Interviewer: What chemical problem does this site on the CRP-like cAMP-binding protein from Salinibacter ruber pose?

Designer: It is a largely helical surface where small nonpolar side chains lie among charges of both signs, so a binder must cover greasy patches without stranding polar groups. All structures and outcomes here are computed, not measured, with binding changes reflecting how a structure prediction model rates each variant's interface.

Interviewer: The target sequence is: MTERLARYLVEQVPTVLDNPPTVLTVELDIPKSVLAAELGTVPETLSRALRTLQDKDLIRTEDADIVLTDVRGLRHLVDSA

The starting design, an 84-residue minibinder, is: SSNLSPERRAELAAQMREVFVEMRREWLRRYYGKTEEELEESDRENEREGAFDADLAPVYLWIFPDLNEELFERFKRIYERYRQ

Computed backbone of the complex, before any changes:
């Protein structure tokens, strides 16, 4: 699940950017309660995946948004899965 | 240090777990169309597997504000006591 969440977040990065910023705020286009269903999981599993990425300093949650605090780290995690 | 005895902390975690179970049932009903029987089985599996983690409460609060305002506020009040 952690890798699937990371892939979803990386897919939200604008493709027009060849060198995306290290830190990027992603505005979710779906309600947060829908995110678990969108990823084919349940809230408690999504919660653990979110915590794992936060503990790795790859993301931070803010109000309605997710801040990617290390876009390259997220891409590396996705590519090494 | 904490204002909470281990017994009080466990009591507050149990209260949060009860509210979390209700939020989880509402979520499963809404997004997976679970029947009452399926919800009861899901509750038993959640209890056996220990899926609720009181230390994830900030993440639960981030996920759930759209589902049920009363349950959210009740969970939040218990969490504020728990985090002391």
């Amino acid at each position: 699940m952690t890798e699937r969440l990371a892939r979803y977040l990386v897919e939200q990065v604008p493709t027009v950017l060849d060198n995306p910023p290290t830190v990027l705020t992603v505005e979710l286009d779906i309600p947060k309660s829908v995110l678990a269903a969108e990823l084919g999981t349940v809230p408690e599993t999504l919660s653990r995946a979110l915590r794992t990425l936060q503990d790795k300093d790859l993301i931070r949650t803010e109000d309605a948004d997710i801040v990617l605090t290390d876009v390259r780290g997220l891409r590396h995690l996705v590519d090494s899965a | 240090s904490s204002n909470l005895s281990p017994e009080r902390r466990a009591e507050l975690a149990a209260q949060m777990r009860e509210v979390f179970v209700e939020m989880r049932r509402e979520w499963l009903r809404r997004y997976y169309g679970k029947t009452e029987e399926e919800l009861e089985e899901s509750d038993r599996e959640n209890e056996r597997e220990g899926a609720f983690d009181a230390d994830l409460a900030p993440v639960y609060l981030w996920i759930f504000p759209d589902l049920n305002e009363e349950l959210f506020e009740r969970f939040k009040r218990i969490y504020e006591r728990y985090r002391q």

Each design is compared with the best so far, the reference. What does mutating the binder's phenylalanine 20 to methionine do?

Designer: Phe20, in the first helix, only grazes the target's Glu44. Computed binding is essentially unchanged, so the reference stands. Methionine rests against Glu44, but the binder's Asn46 loses its hydrogen bond there, perhaps an even trade.

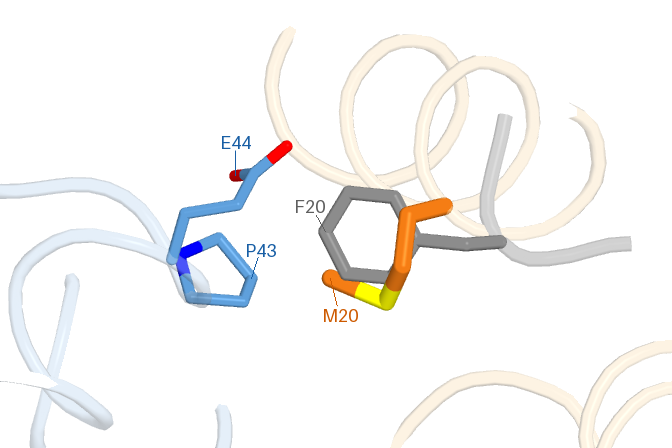
Phenylalanine 20 to methionine near the target's Pro43 and Glu44, with the old side chain gray, the new orange and target residues blue. Dashes in these pictures mark polar contacts in a single prediction; the text follows the consensus of the predictions, so the two can differ.

Interviewer: And aspartate 66 to arginine?

Designer: This loop aspartate brushes the target's Pro31, Lys32 and Ser33. The design scores level with the reference and is set aside. Arginine finds no lasting partner, and gains and losses elsewhere may cancel.

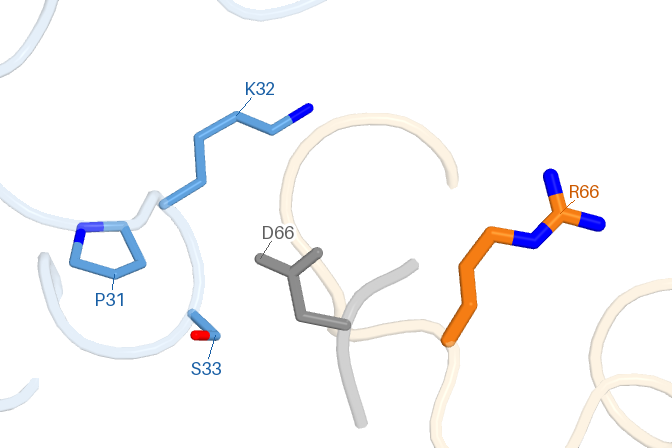
Aspartate 66 to arginine, with the target's Pro31, Lys32 and Ser33.

Interviewer: What about aspartate 66 to asparagine?

Designer: From those same light contacts, the modelled interface deteriorates, and Asp66 stays. The model cannot place this binder reliably. Since arginine is tolerated, losing the negative charge is not a sufficient explanation.

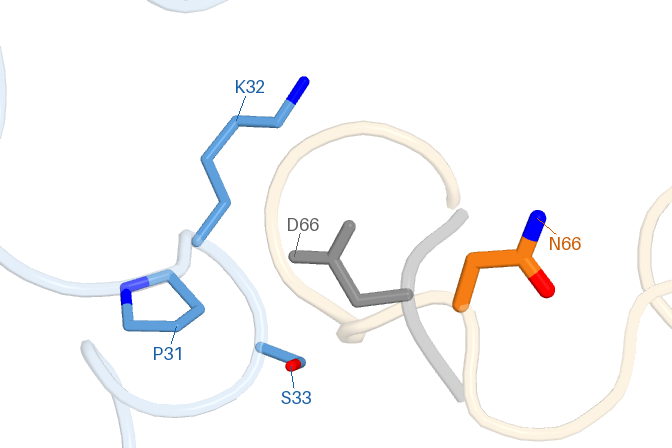
Aspartate 66 to asparagine, laid onto the earlier design's pose beside the target's Pro31, Lys32 and Ser33.

Interviewer: What happens with valine 59 to asparagine?

Designer: Val59, in the third helix, lies against the target's Ser47 and Leu50. Computed binding goes up sharply, making this the reference. Asparagine keeps that packing and hydrogen bonds to Gln54 and the Ser47 backbone, while the binder's Trp62 shifts its contacts. A short amide probably satisfies polar groups that valine can only cover.

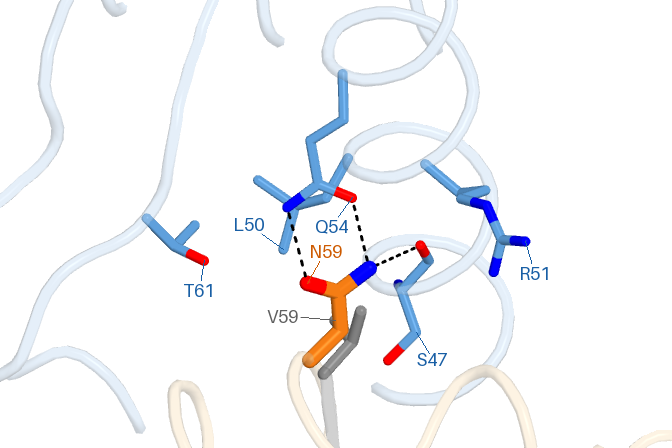
Valine 59 to asparagine, with the target's Ser47, Leu50 and Gln54.

Interviewer: Tyrosine 31 to arginine?

Designer: Tyr31, in the first helix, hydrogen bonds to the target's Ser33 and covers Ser33, Val34 and Ala37. This design is predicted to bind much more weakly and is dropped. Arginine retains only Ala37, suggesting that a flexible, charged chain cannot replace a ring on this mostly nonpolar patch.

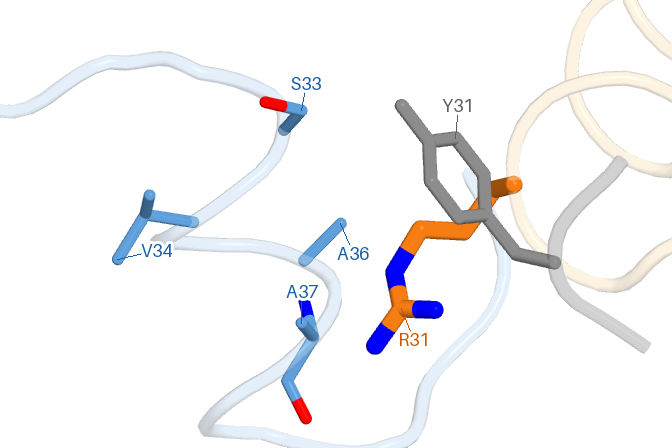
Tyrosine 31 to arginine, with the target's Ser33, Val34 and Ala37.

Interviewer: How does asparagine 59 to arginine fare?

Designer: Asn59 has its hydrogen bonds to the target's Ser47 and Gln54, plus contact with Leu50. The design scores far below the reference, so asparagine stays. No reliable pose emerges; arginine may be too long here, or repelled by the target's Arg51.

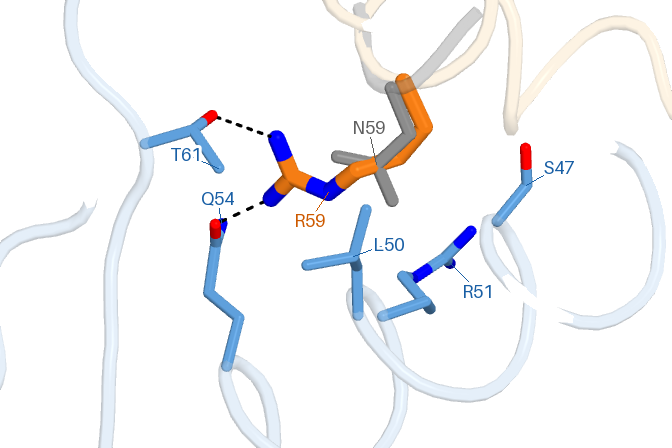
Asparagine 59 to arginine, with the target's Ser47, Leu50, Arg51 and Gln54.

Interviewer: And alanine 51 to glycine?

Designer: Ala51 sits in a loop against the target's Glu44. The modelled interface holds steady, and the reference keeps alanine. Glycine only skims Glu44 and Arg48, so the methyl group apparently contributes little.

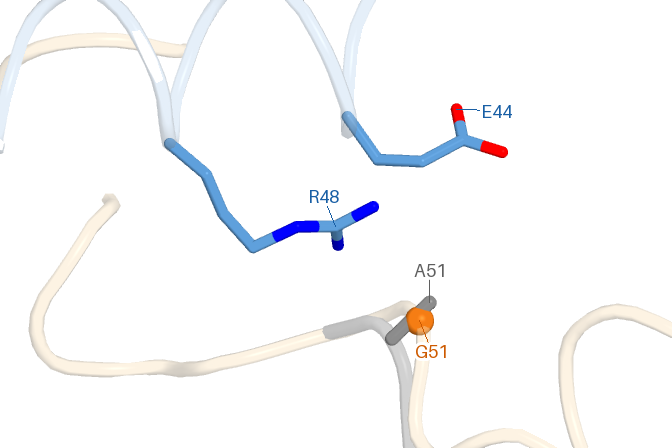
Alanine 51 to glycine, with the target's Glu44 and Arg48.

Interviewer: What follows from arginine 24 to tyrosine?

Designer: Arg24, in the first helix, lies along the target's Glu44 and forms a salt bridge with it. Computed binding goes down steeply, and arginine stays. Tyrosine settles on Val42 and Pro43 instead, and the binder's Asn46 also lets go of Glu44. Leaving that carboxylate unpaired is the likely cost.

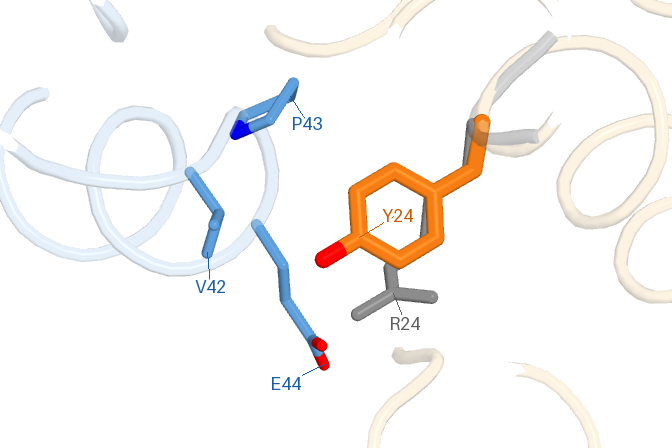
Arginine 24 to tyrosine, with the target's Val42, Pro43 and Glu44.

Interviewer: Asparagine 46 to histidine?

Designer: Asn46, in the second helix, hydrogen bonds to the target's Glu44. The design scores about the same as the reference and is not kept. Histidine hardly reaches Glu44, so this bond seems dispensable while the binder's Arg24 is present.

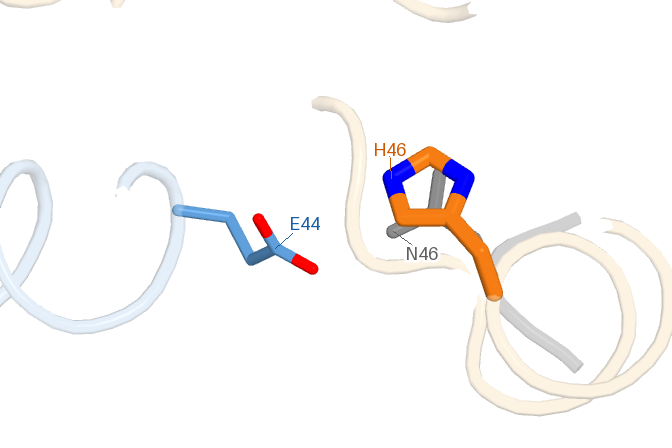
Asparagine 46 to histidine, with the target's Glu44.

Interviewer: What about leucine 56 to methionine?

Designer: Leu56, in the third helix, nestles against the target's Ser47, Arg48 and Arg51. The modelled interface deteriorates, so leucine remains. Methionine touches the same residues, but the binder's Asp55 loses its backbone hydrogen bond to Arg51. Branched leucine may seat this stretch more firmly.

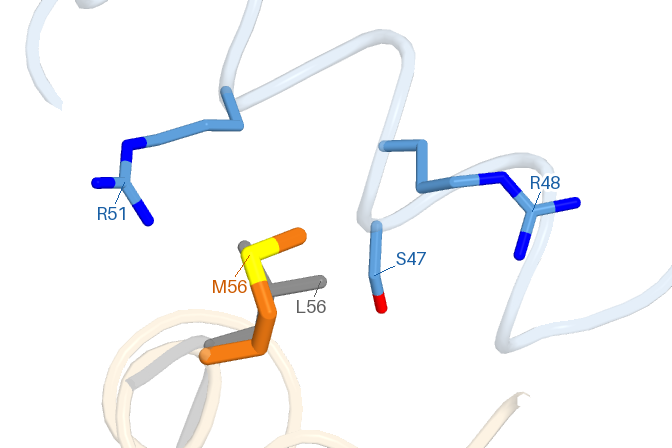
Leucine 56 to methionine, with the target's Ser47, Arg48 and Arg51.

Interviewer: And isoleucine 63 to phenylalanine?

Designer: Ile63 meets the target's Pro43, Leu46, Ser47 and Leu50, and shares a backbone-to-backbone hydrogen bond with Ser33. The design is predicted to bind more weakly and is discarded. The ring shifts toward Lys32 and Ala36, the backbone bond goes, and the binder's Asn59 loses its bond to Ser47. Extra bulk probably pushes the third helix out of position.

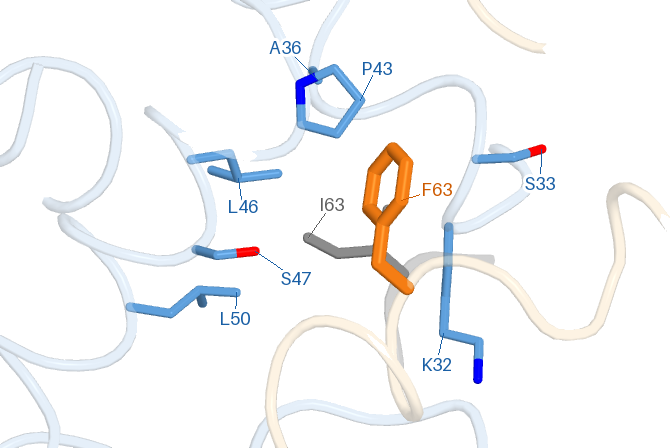
Isoleucine 63 to phenylalanine, with the target's Ser33, Pro43, Leu46, Ser47 and Leu50.

Interviewer: What does arginine 24 to methionine do?

Designer: Arg24 still pairs with the target's Glu44 in the reference. This design scores far below it and is left behind. Like tyrosine, methionine moves to Val42 and Pro43, which suggests that nonpolar contact cannot repay the lost salt bridge.

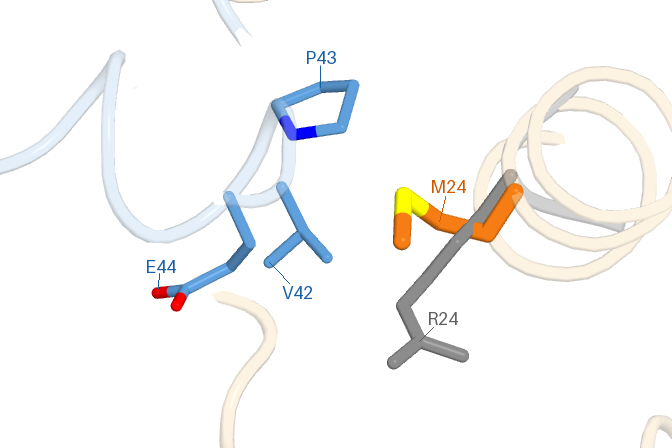
Arginine 24 to methionine, with the target's Val42, Pro43 and Glu44.

Interviewer: Proline 65 to glutamate?

Designer: Pro65, at the end of the third helix, leans on the target's Lys32. The modelled interface improves, and this becomes the reference. Glutamate forms a salt bridge with Lys32, the likely source of the gain, though the binder's Trp62 also picks up the target's Ile66 and the Asp63 backbone.

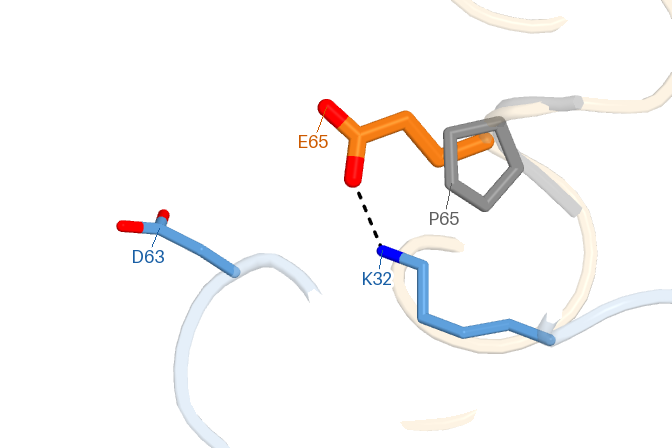
Proline 65 to glutamate, with the target's Lys32 and Asp63.

Interviewer: How about aspartate 53 to glutamine?

Designer: Asp53 is a loop residue with no stable partner on the target. Computed binding barely moves, and the reference stands. Glutamine brushes the target's Arg48. The binder's Asp55 gains a salt bridge to Arg51 while its Leu56 loses packing, changes that may offset each other.

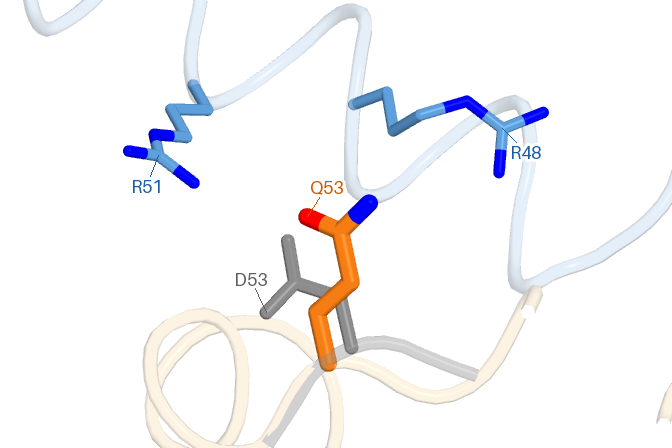
Aspartate 53 to glutamine, with the target's Arg48 and Arg51.

Interviewer: And asparagine 59 to threonine?

Designer: Asn59 links the target's Ser47 backbone and Gln54. The design scores below the reference, so asparagine is retained. Threonine touches Ser47 and Leu50 as valine does, but makes neither hydrogen bond. Polarity alone seems insufficient without the amide's reach and geometry.

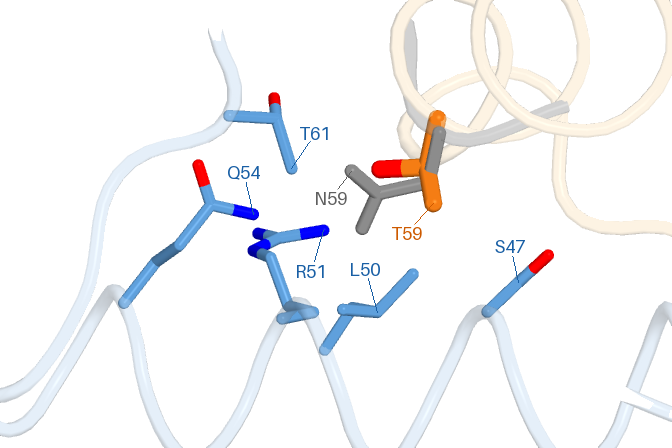
Asparagine 59 to threonine, with the target's Ser47, Leu50 and Gln54.

Interviewer: What comes of tyrosine 32 to phenylalanine?

Designer: Tyr32, in the first helix, hydrogen bonds to the backbone of the target's Thr41. Computed binding goes down, and tyrosine stays. Phenylalanine rests on Ala37 but lacks the hydroxyl, which points to that bond as a real contributor in the model.

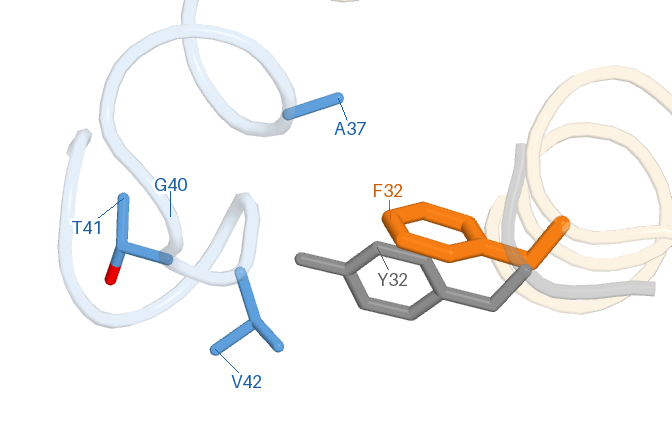
Tyrosine 32 to phenylalanine, with the target's Ala37 and Thr41.

Interviewer: Lysine 34 to methionine?

Designer: Lys34, in a loop, makes no persistent contact with the target. The design is predicted to bind more tightly and becomes the reference. Methionine makes none either, although the binder's Tyr32 now also lies against the target's Ala37. The effect may be indirect; the contacts do not settle it.

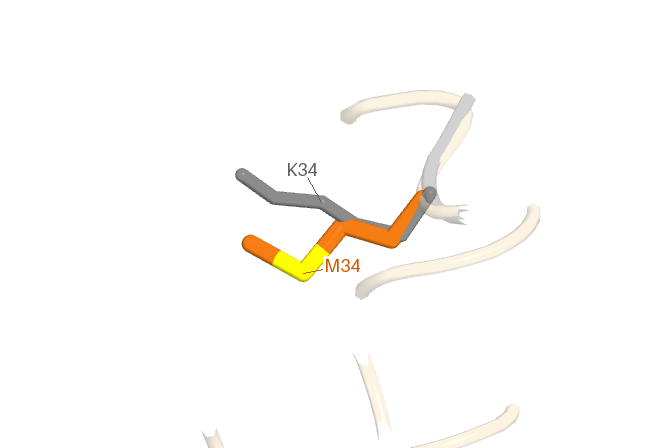
Lysine 34 to methionine, with no target residue close enough to be drawn.

Interviewer: What about tryptophan 27 to phenylalanine?

Designer: Trp27, in the first helix, spans the target's Ser33, Ala36, Ala37, Val42 and Pro43, and hydrogen bonds to the Ser33 backbone. The modelled interface deteriorates, so tryptophan is kept. Phenylalanine loses Val42 and the hydrogen bond, suggesting that both the indole's breadth and its NH matter.

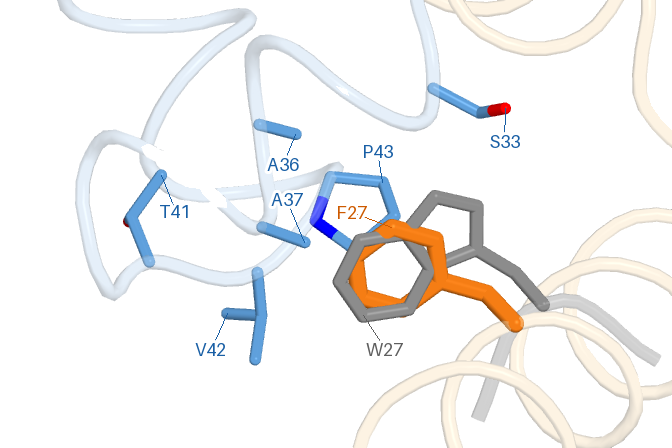
Tryptophan 27 to phenylalanine, with the target's Ser33, Ala36, Ala37, Val42 and Pro43.

Interviewer: And arginine 24 to glutamate?

Designer: Arg24 supplies the positive partner for the target's Glu44. The design scores below the reference and is not adopted. Glutamate hydrogen bonds to the Glu44 backbone, but the salt bridge and the bond from the binder's Asn46 disappear. Every replacement here loses that charge pair, the probable common cause.

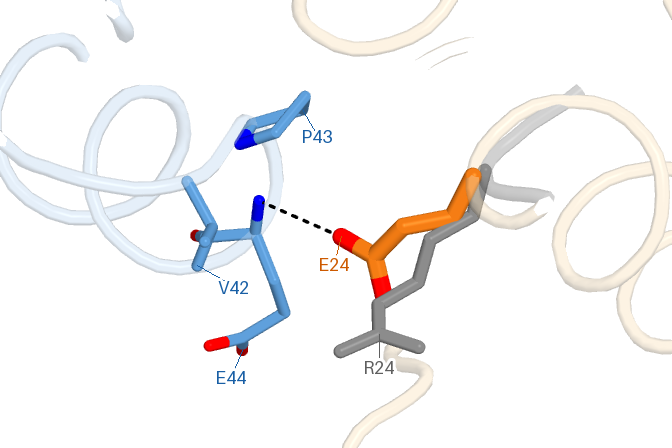
Arginine 24 to glutamate, with the target's Val42, Pro43 and Glu44.

Interviewer: Which design is best overall?

Designer: The one combining valine 59 to asparagine, proline 65 to glutamate and lysine 34 to methionine. It scores far above the start, with a confidently predicted interface.

Its sequence is: SSNLSPERRAELAAQMREVFVEMRREWLRRYYGMTEEELEESDRENEREGAFDADLAPNYLWIFEDLNEELFERFKRIYERYRQ

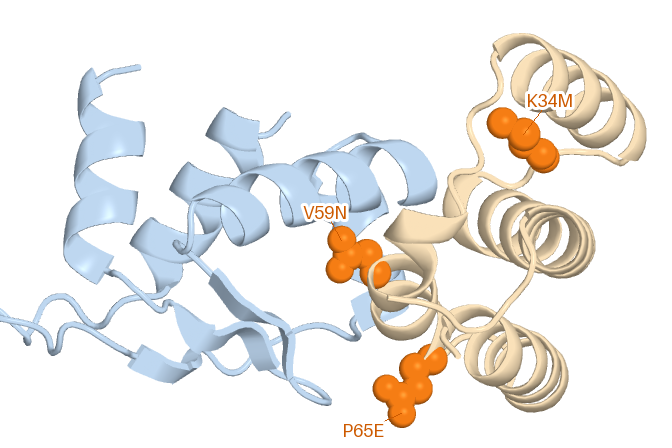
The final complex, target pale blue and binder pale orange, with side chains that differ from the start as orange spheres.

Interviewer: So what does this target want from a binder?

Designer: The predictions favor opposite charges for the target's Glu44 and Lys32, supplied by the binder's Arg24 and Glu65. Over the target's stretch from Ser33 to Pro43, they favor aromatic rings that also hydrogen bond: Trp27, Tyr31 and Tyr32. Along the target's helix bearing Ser47 and Leu50, they favor branched Leu56 and Ile63, with the short amide of Asn59 reaching the Ser47 backbone and Gln54. The binder's Trp62 makes broad contact too, though no mutation tests it, and Met34 is favored for unclear reasons.

Binder positions 20, 46, 51 and 53 tolerate the substitutions tried. The predictions argue against removing the positive charge at 24, stripping hydrogen bonding groups from the rings, putting arginine at 31 or 59, enlarging 63, or placing asparagine at 66.